The target is the KEOPS complex Pcc1-like subunit from a Thermoproteota archaeon.

Target sequence: MEVTLSITIRIEGERSLIERIRNALLPDFISTILDDNVEIRGRKAVWKINLAAETISRLRAITNSMLRAISLALEIENILEGMEKDLNNKLNK

Starting antibody Fv, numbered sequentially along each chain: VH: QVQLVQSGAEVKKPGASVKVSCKASGYNFLERVLVWVRQAPGQGLEWMGDLDLDDGKTFYSENFKGRVTMTRDTSTSTVYMELSSLRSEDTAVYYCARKYSNSPRFAHWGQGTLVTVSS VL: DIQMTQSPSSLSASVGDRVTITCQASQDISFYLSWYQQKPGKAPKLLIYYALALEDGVPSRFSGSGSGQDYTLTISSLQPEDFATYYCLQHKNNLTTFGQGTKLEIK

Co-folded model of the target and the binder:
């Protein structure tokens, strides 16, 4: 029996943040994802990432890899925001 | 394996209409959009429009809006492109292709249909 | 509208050469770009999608690179069967625009 399994990862947030993390991540996942879409909603954006595989094991592996990458990208953005805030405070001293 | 087979060559007079068919065999759940592209002799490729095979929604190039109609027959797995008010500059090879929904991945192409418009 | 400009319009190269063809978009197309090869009398054949990914069954001598507005197709060691016209295609915001094509002549 042959089946195709798919999931969609949906990430919603501030537009510039979504665009930055997509630009950072997409080159590493281009051959892994099925396709993607970014829908702009004013100052917000929704990034939908479609993944597909013929086995649950394969789908779980690529999904987990993508989720780990997203988590890291968001953590880096949070650190950079904190560093920018610290720098601005020092300059305004 | 997805294959796209198009209808045969057509010769039309200016002012007439032409209807080109594109029949899919095989199934790829992920290639949900059928695209029409044409190529005039010695020229580049020109996008005409998309038809979503799941819901039948169409999105036409502004260059053809008002003259092009794309339809589907789900019972025969066939899509049709009709171009009206033909002019000599509509002489071209017309291709259908299938792609992933939001991807620039046009993975499967029909063999092309030559449409000649002459008086 | 997003316009696509390919360079060069044509070129000649020898078997074994490294060849590059470029496409420049009038605005950021965010990797929504693909490359196609077309031989006379035949339909286009997909080579590279999402700017970077090699389509299954396409020889590894073909590669894609770029981001933003500037994208490149590279053939690392030109073969006789690579004589063809090459097109880029952008598909951002469900609008499709082809580049004007690059005719690659061998020798």
């Amino acid at each position: 029996m042959e089946v195709t399994l798919s999931i969609t990862i949906r990430i919603e947030g501030e537009r510039s943040l979504i665009e930055r993390i997509r630009n950072a991540l997409l080159p590493d996942f281009i051959s892994t994802i099925l396709d993607d879409n970014v829908e702009i909603r004013g100052r917000k954006a929704v990034w939908k990432i479609n993944l597909a595989a013929e086995t649950i094991s394969r789908l779980r592996a690529i999904t987990n890899s993508m989720l780990r990458a997203i988590s890291l990208a968001l953590e880096i953005e949070n650190i950079l925001e904190g560093m920018e805030k610290d720098l601005n405070n020092k300059l305004n001293k | 394996q997805v294959q796209l087979v198009q209808s045969g060559a057509e010769v039309k007079k200016p002012g007439a209409s032409v209807k080109v068919s594109c029949k899919a065999s095989g199934y790829n759940f992920l290639e949900r959009v059928l695209v029409w592209v044409r190529q005039a002799p010695g020229q580049g490729l020109e996008w005409m429009g998309d038809l979503d095979l799941d819901d039948g929604k169409t999105f036409y190039s502004e260059n053809f809006k008002g003259r092009v109609t794309m339809t589907r027959d789900t019972s025969t797995s066939t899509v049709y492109m009709e171009l009206s008010s033909l002019r000599s500059e509509d002489t071209a090879v017309y291709y259908c292709a299938r792609k992933y929904s939001n991807s620039p991945r046009f993975a499967h192409w029909g063999q092309g249909t030559l449409v000649t418009v002459s008086s | 509208d997003i316009q696509m400009t390919q360079s060069p319009s044509s070129l000649s190269a020898s078997v074994g050469d490294r060849v590059t063809i470029t496409c420049q978009a009038s605005q950021d197309i965010s990797f929504y770009l693909s490359w196609y090869q077309q031989k006379p009398g035949k339909a286009p054949k997909l080579l590279i999608y999402y700017a970077l990914a090699l389509e299954d069954g396409v020889p590894s001598r073909f590669s894609g690179s770029g981001s933003g507005q500037d994208y490149t197709l590279t053939i690392s060691s030109l073969q006789p069967e690579d004589f063809a016209t090459y097109y880029c295609l952008q598909h951002k915001n469900n609008l499709t625009t082809f580049g004007q094509g690059t005719k690659l002549e061998i020798k």

All structures and binding effects here are computed, not measured.

## Variant 1

We begin with VH L30Q, N102D and S103L plus VL Y32R; predicted binding falls sharply, so the starting design remains our incumbent. In that design, VL Tyr32 hydrogen-bonds to target Arg22 and Asp36, and VH Asn102 rests against target Asp35. The variant has no reliable pose, but arginine beside arginine and aspartate beside aspartate suggest charge repulsion.

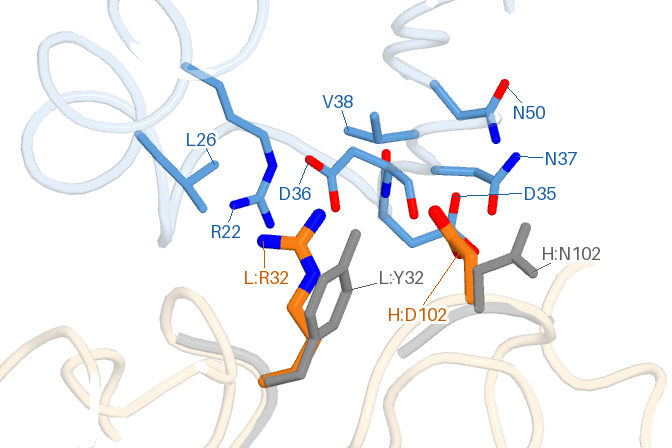
VL Y32R and VH N102D on the incumbent's pose, with old side chains gray, new ones orange, and target residues, including Arg22, Asp35 and Asp36, blue. Only one of the repeated predictions is pictured each time, with dashes for its possible hydrogen bonds; only those that persist from model to model count as bonds in the text.

## Variant 2

Here is the binder carrying VH L30V, Y100P and S103I with VL F31A, which is predicted to underperform the incumbent. Proline gives up VH Tyr100's contact with target Leu34, and alanine loses VL Phe31's hold on target Leu26 and Pro27. New contacts, including VH Ile103 against target Asp35, apparently cannot make up for the missing rings.

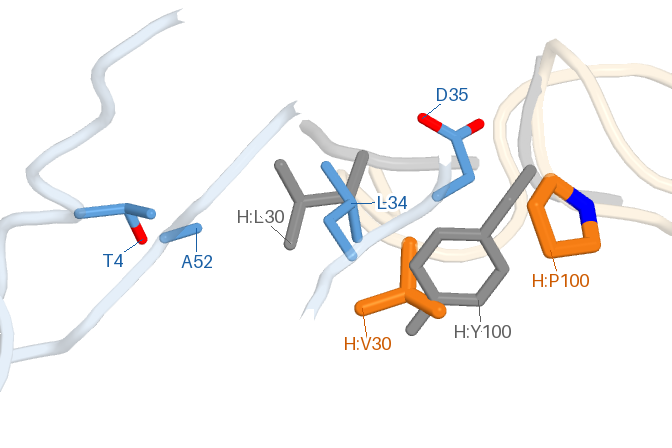
VH L30V and Y100P beside target Thr4, Leu34 and Asp35.

## Variant 3

Compared with the incumbent, the binder carrying VH E31Y, T58A and S103Q with VL S30V loses predicted affinity. Yet VH Gln103 gains a hydrogen bond to the backbone of target Leu34, and VL Val30 leans on target Arg22. VH positions 31 and 58 make no lasting contact before or after. The contacts do not explain this loss.

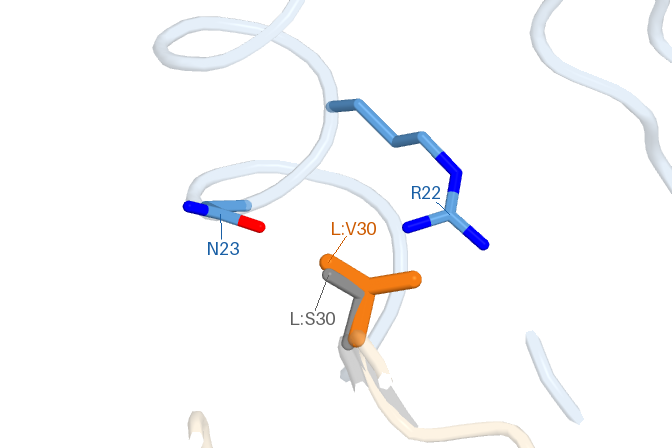
VL S30V beside target Arg22 and Asn23.

## Variant 4

Now take VH S101Y and S103F with VL Y32I and L52V; modelled binding is greatly diminished, and the pose becomes uncertain. Isoleucine cannot supply VL Tyr32's hydrogen bonds to target Arg22 and Asp36, while the new VH rings may crowd target Asp35. Either could contribute.

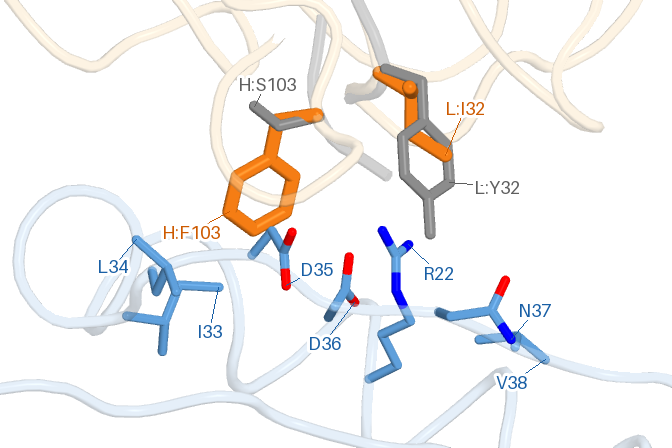
VL Y32I and VH S103F on the incumbent's pose, near target Arg22, Asp35 and Asp36.

## Variant 5

This binder carries VH Y100S, S101R and N102W with VL Y50M, and is predicted to outperform the incumbent. VH Ser100 still touches target Leu34 and adds a hydrogen bond to Asp35, while VH Arg101 keeps its backbone bond there. VH Trp102 spreads beyond the asparagine's footprint to target Asp36 and Lys48.

There is a trade: VL Met50 retains only the contact with target Ile30, surrendering the tyrosine's hydrogen bonds to Asp36. The VH gains plausibly outweigh that, and all four changes go forward.

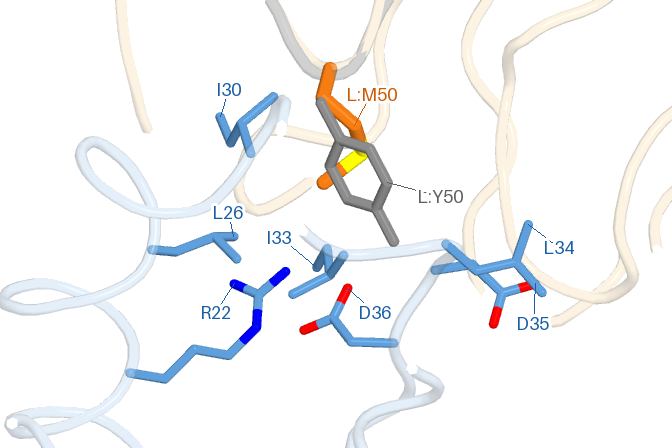
VL Y50M among target Leu26, Ile30 and Asp36.

## Variant 6

Against the new incumbent, VL S30R, F31L, Y49F and L52R bring a large predicted loss of affinity. The incumbent's VL Phe31, Tyr49 and Leu52 cover a hydrophobic patch formed by target Leu26, Pro27 and Ile30. Without a trustworthy pose we can only infer that arginine may suit neither this patch nor the spot beside target Arg22.

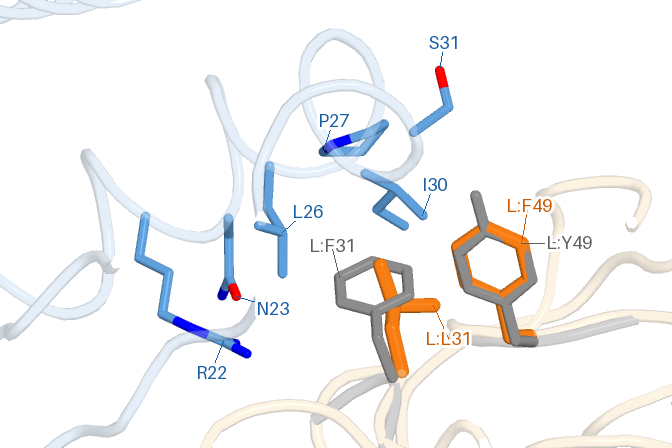
VL F31L and Y49F on the incumbent's pose, near target Leu26, Pro27 and Ile30.

## Variant 7

Next come VH Y27K and F29R with VL S30Y; predicted binding is enhanced. VL Ser30 offers only a backbone hydrogen bond to target Arg22. Tyrosine keeps it, bonds to target Arg15 and Glu19, and lies against Val38 and Ile40. Its neighbour VL Tyr32 also picks up target Val38.

VH Lys27 makes no stable contact, and VH Arg29 loosens the contact with target Thr4, so the tyrosine is the likeliest contributor, though it is not tested alone. We keep all three changes.

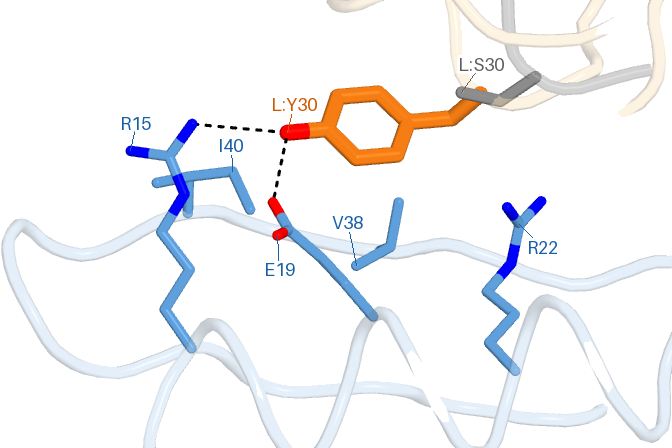
VL S30Y among target Arg15, Glu19, Val38 and Ile40.

## Variant 8

Here we have VH L34F and S103G with VL F31W and T96V, a combination expected to bind better than the incumbent. VL Phe31 touches target Asn23 and Leu26; the larger tryptophan covers Pro27 too, and aromatic rings stack well on proline. That may explain the gain, although the other new residues, which lack steady target contacts, could act indirectly. This variant becomes the incumbent.

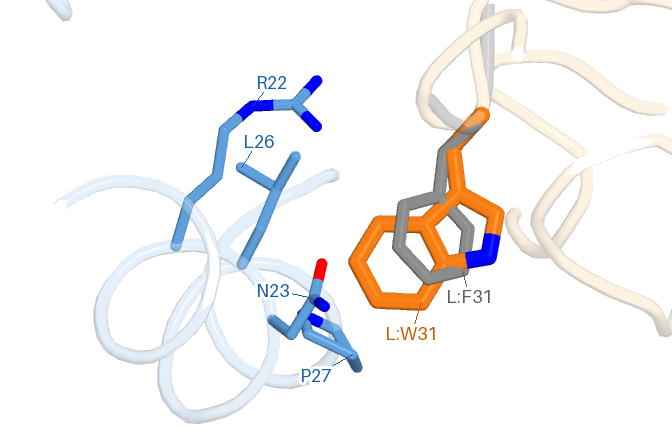
VL F31W beside target Asn23, Leu26 and Pro27.

## Variant 9

Relative to that incumbent, VH R29H with VL Y30F, Y49H and L52I shows lower computed affinity. VL Phe30 preserves the ring's packing but, lacking a hydroxyl, loses the hydrogen bonds to target Arg15 and Glu19. VL Lys92 also loses its bond to the backbone of target Val38. The other changed positions keep their contacts, which points toward the missing bonds as the cause.

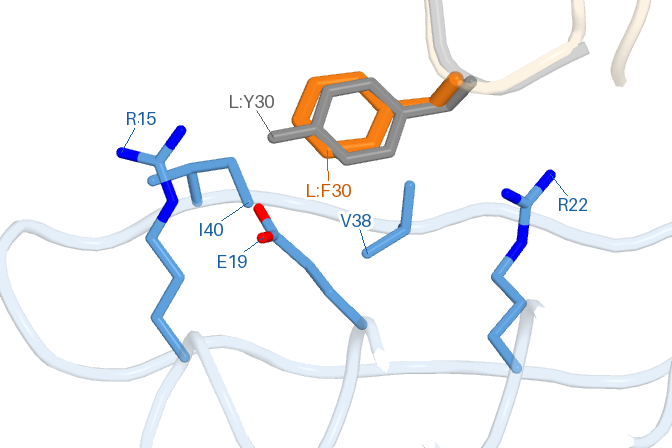
VL Y30F beside target Arg15, Glu19 and Val38.

## Variant 10

Consider VH R101Y with VL Y32F, M50L and L52I; predicted binding drops steeply, and no dependable pose emerges. The incumbent's VL Tyr32 hydrogen-bonds to target Arg22 and Asp36 and to the backbone of Asp36 and Val38. Removing its hydroxyl may undo that network, though the accompanying changes could share the blame.

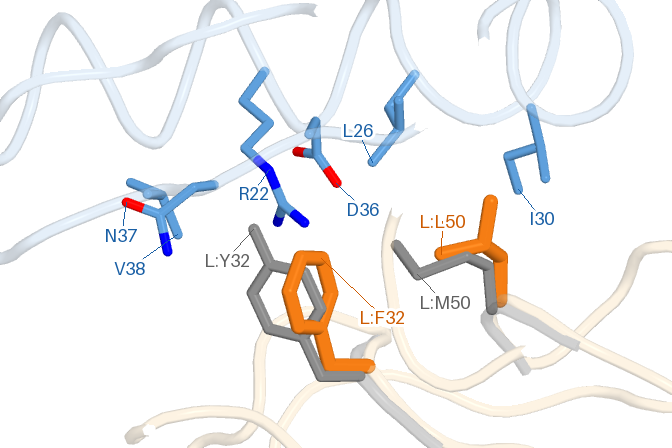
VL Y32F and M50L on the incumbent's pose, near target Arg22, Ile30 and Asp36.

## Variant 11

This binder, carrying VH L30I with VL Y30R, Y32K and A53Y, is predicted to fall far short of the incumbent. Its placement is uncertain, but both hydrogen-bonding VL tyrosines become flexible, positive side chains near target Arg22, which may repel them. Tyrosine could also be too bulky where VL Ala53 meets target Ile30.

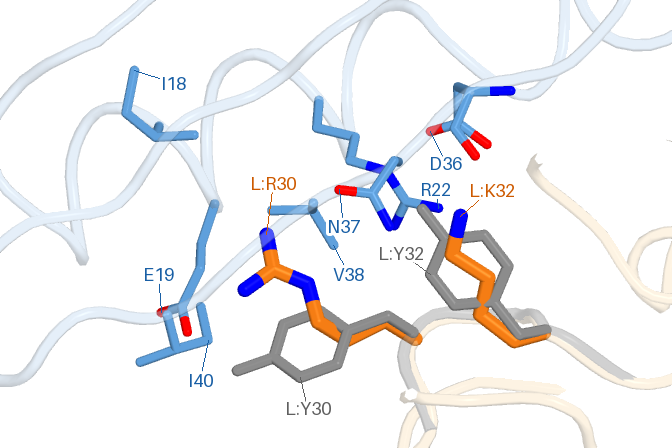
VL Y30R and Y32K on the incumbent's pose, near target Glu19, Arg22 and Asp36.

## Variant 12

Beside the incumbent, VH L30Y and S100W with VL W31A and Y32K shows a large loss of modelled affinity. We have no reliable new contacts to examine. The VL changes remove the rings resting on target Pro27 and Arg22, while the VH changes add bulk near target Leu34, so lost packing and crowding are both plausible.

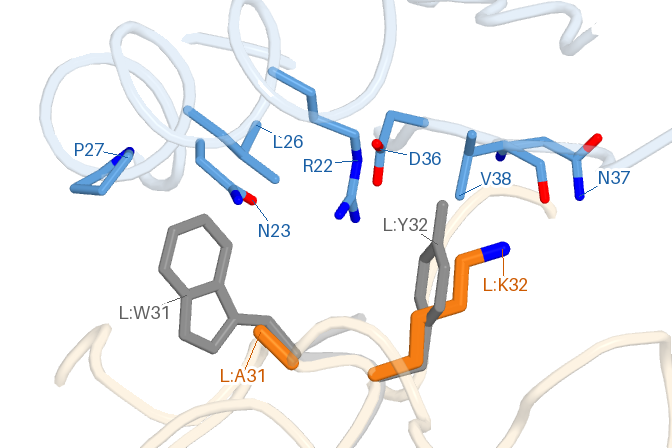
VL Y32K and W31A on the incumbent's pose, near target Arg22, Pro27 and Asp36.

## Variant 13

Now we have VH S100G and W102V with VL Y49T and N93L; expected binding is much weaker, with no convincing pose. Glycine lacks VH Ser100's hydroxyl for target Asp35, and valine is unlikely to span the surface under VH Trp102. Shrinking VL Tyr49 may also uncover target Ile30.

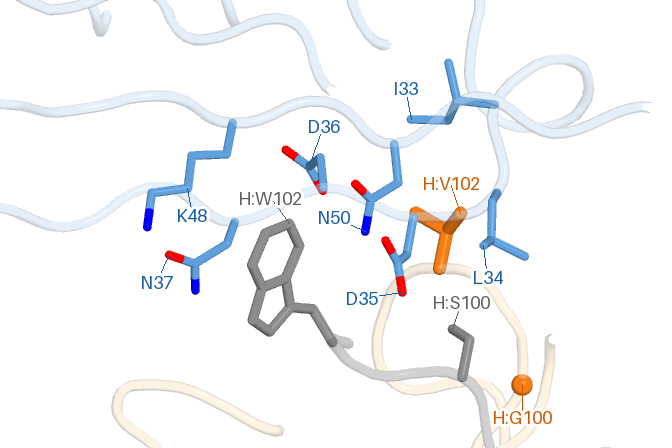
VH W102V and S100G on the incumbent's pose, near target Asp35, Lys48 and Asn50.

## Variant 14

Here is the binder with VH S100Y and W102N plus VL W31L, which trails the incumbent in predicted binding. Both VH positions return to their starting residues. VH Tyr100 loses serine's hydrogen bond to target Asp35; VH Asn102 adds one there but gives up packing against target Asp36, Asn37, Lys48 and Asn50. VL Leu31 merely grazes target Leu26. Together, these losses suggest that the broad tryptophan surfaces matter.

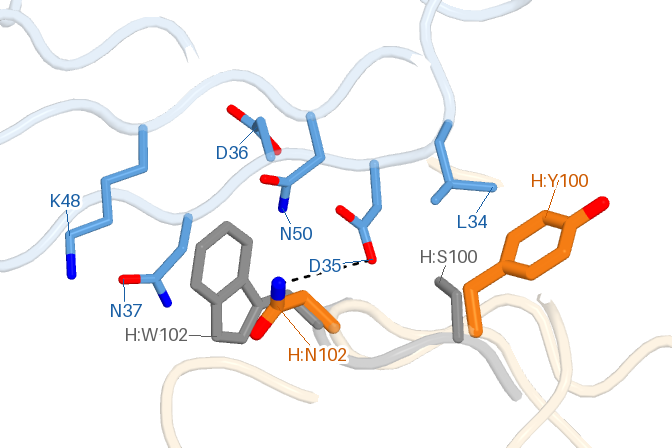
VH W102N and S100Y beside target Leu34, Asp35 and Lys48.

## Variant 15

Compared with the incumbent, VH K27G with VL Y32F and L52R loses much of its predicted affinity and cannot be placed with confidence. VH Lys27 only brushes target Glu2, so suspicion falls on the missing VL Tyr32 hydroxyl and the new charge beside target Pro27 and Ile30. Each VL change also appears in an earlier large loss, but neither is isolated.

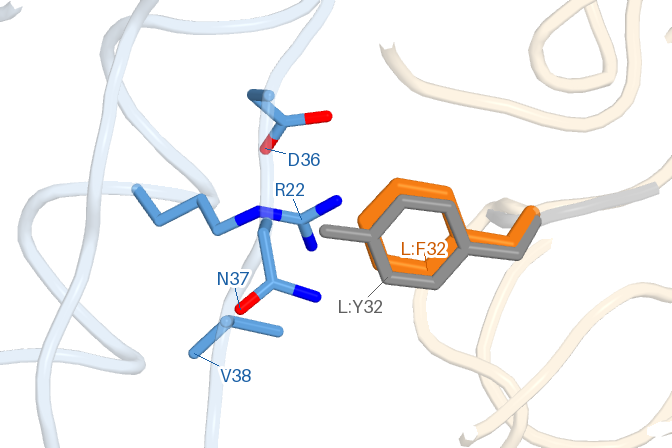
VL Y32F on the incumbent's pose, near target Arg22, Asp36 and Val38.

## What this target wants

The best design is variant 8, which includes the changes from variants 5 and 7. It has a confidently modelled interface and is predicted to bind far better than the start.

Its sequence: VH: QVQLVQSGAEVKKPGASVKVSCKASGKNRLERVFVWVRQAPGQGLEWMGDLDLDDGKTFYSENFKGRVTMTRDTSTSTVYMELSSLRSEDTAVYYCARKSRWGPRFAHWGQGTLVTVSS VL: DIQMTQSPSSLSASVGDRVTITCQASQDIYWYLSWYQQKPGKAPKLLIYMALALEDGVPSRFSGSGSGQDYTLTISSLQPEDFATYYCLQHKNNLVTFGQGTKLEIK

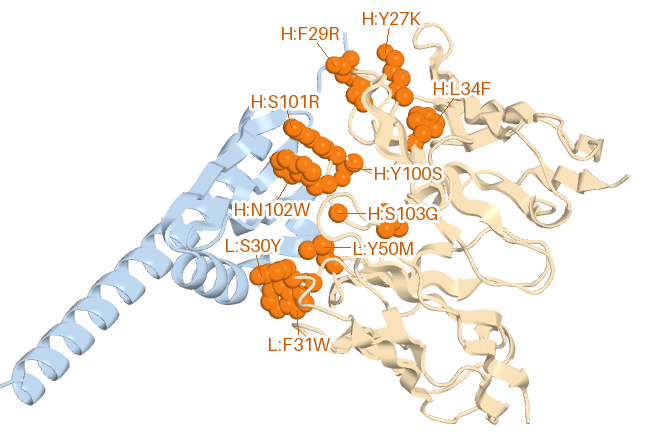
The final complex, with the target pale blue, the binder pale orange, and side chains that differ from the start as orange spheres.

Because the changes come in groups, our lessons about single positions are inferences. On VL, the predictions favor tyrosines at 30 and 32, which combine packing with hydrogen bonds to target Arg15, Glu19, Arg22 and Asp36. They favor tryptophan at VL 31 over target Leu26 and Pro27, and largely hydrophobic side chains at VL 49, 50, 52 and 53 around target Ile30.

On VH, they favor a small hydrogen-bonding serine at 100 and a broad tryptophan at 102, with the backbone at 101 and 102 holding target Asp35, and VH Leu30 resting on target Leu34.

The predictions argue against shrinking either tryptophan, placing positive charge at VL 30, 32 or 52, and above all replacing VL Tyr32: every variant that does so, even with phenylalanine, is predicted to bind far worse.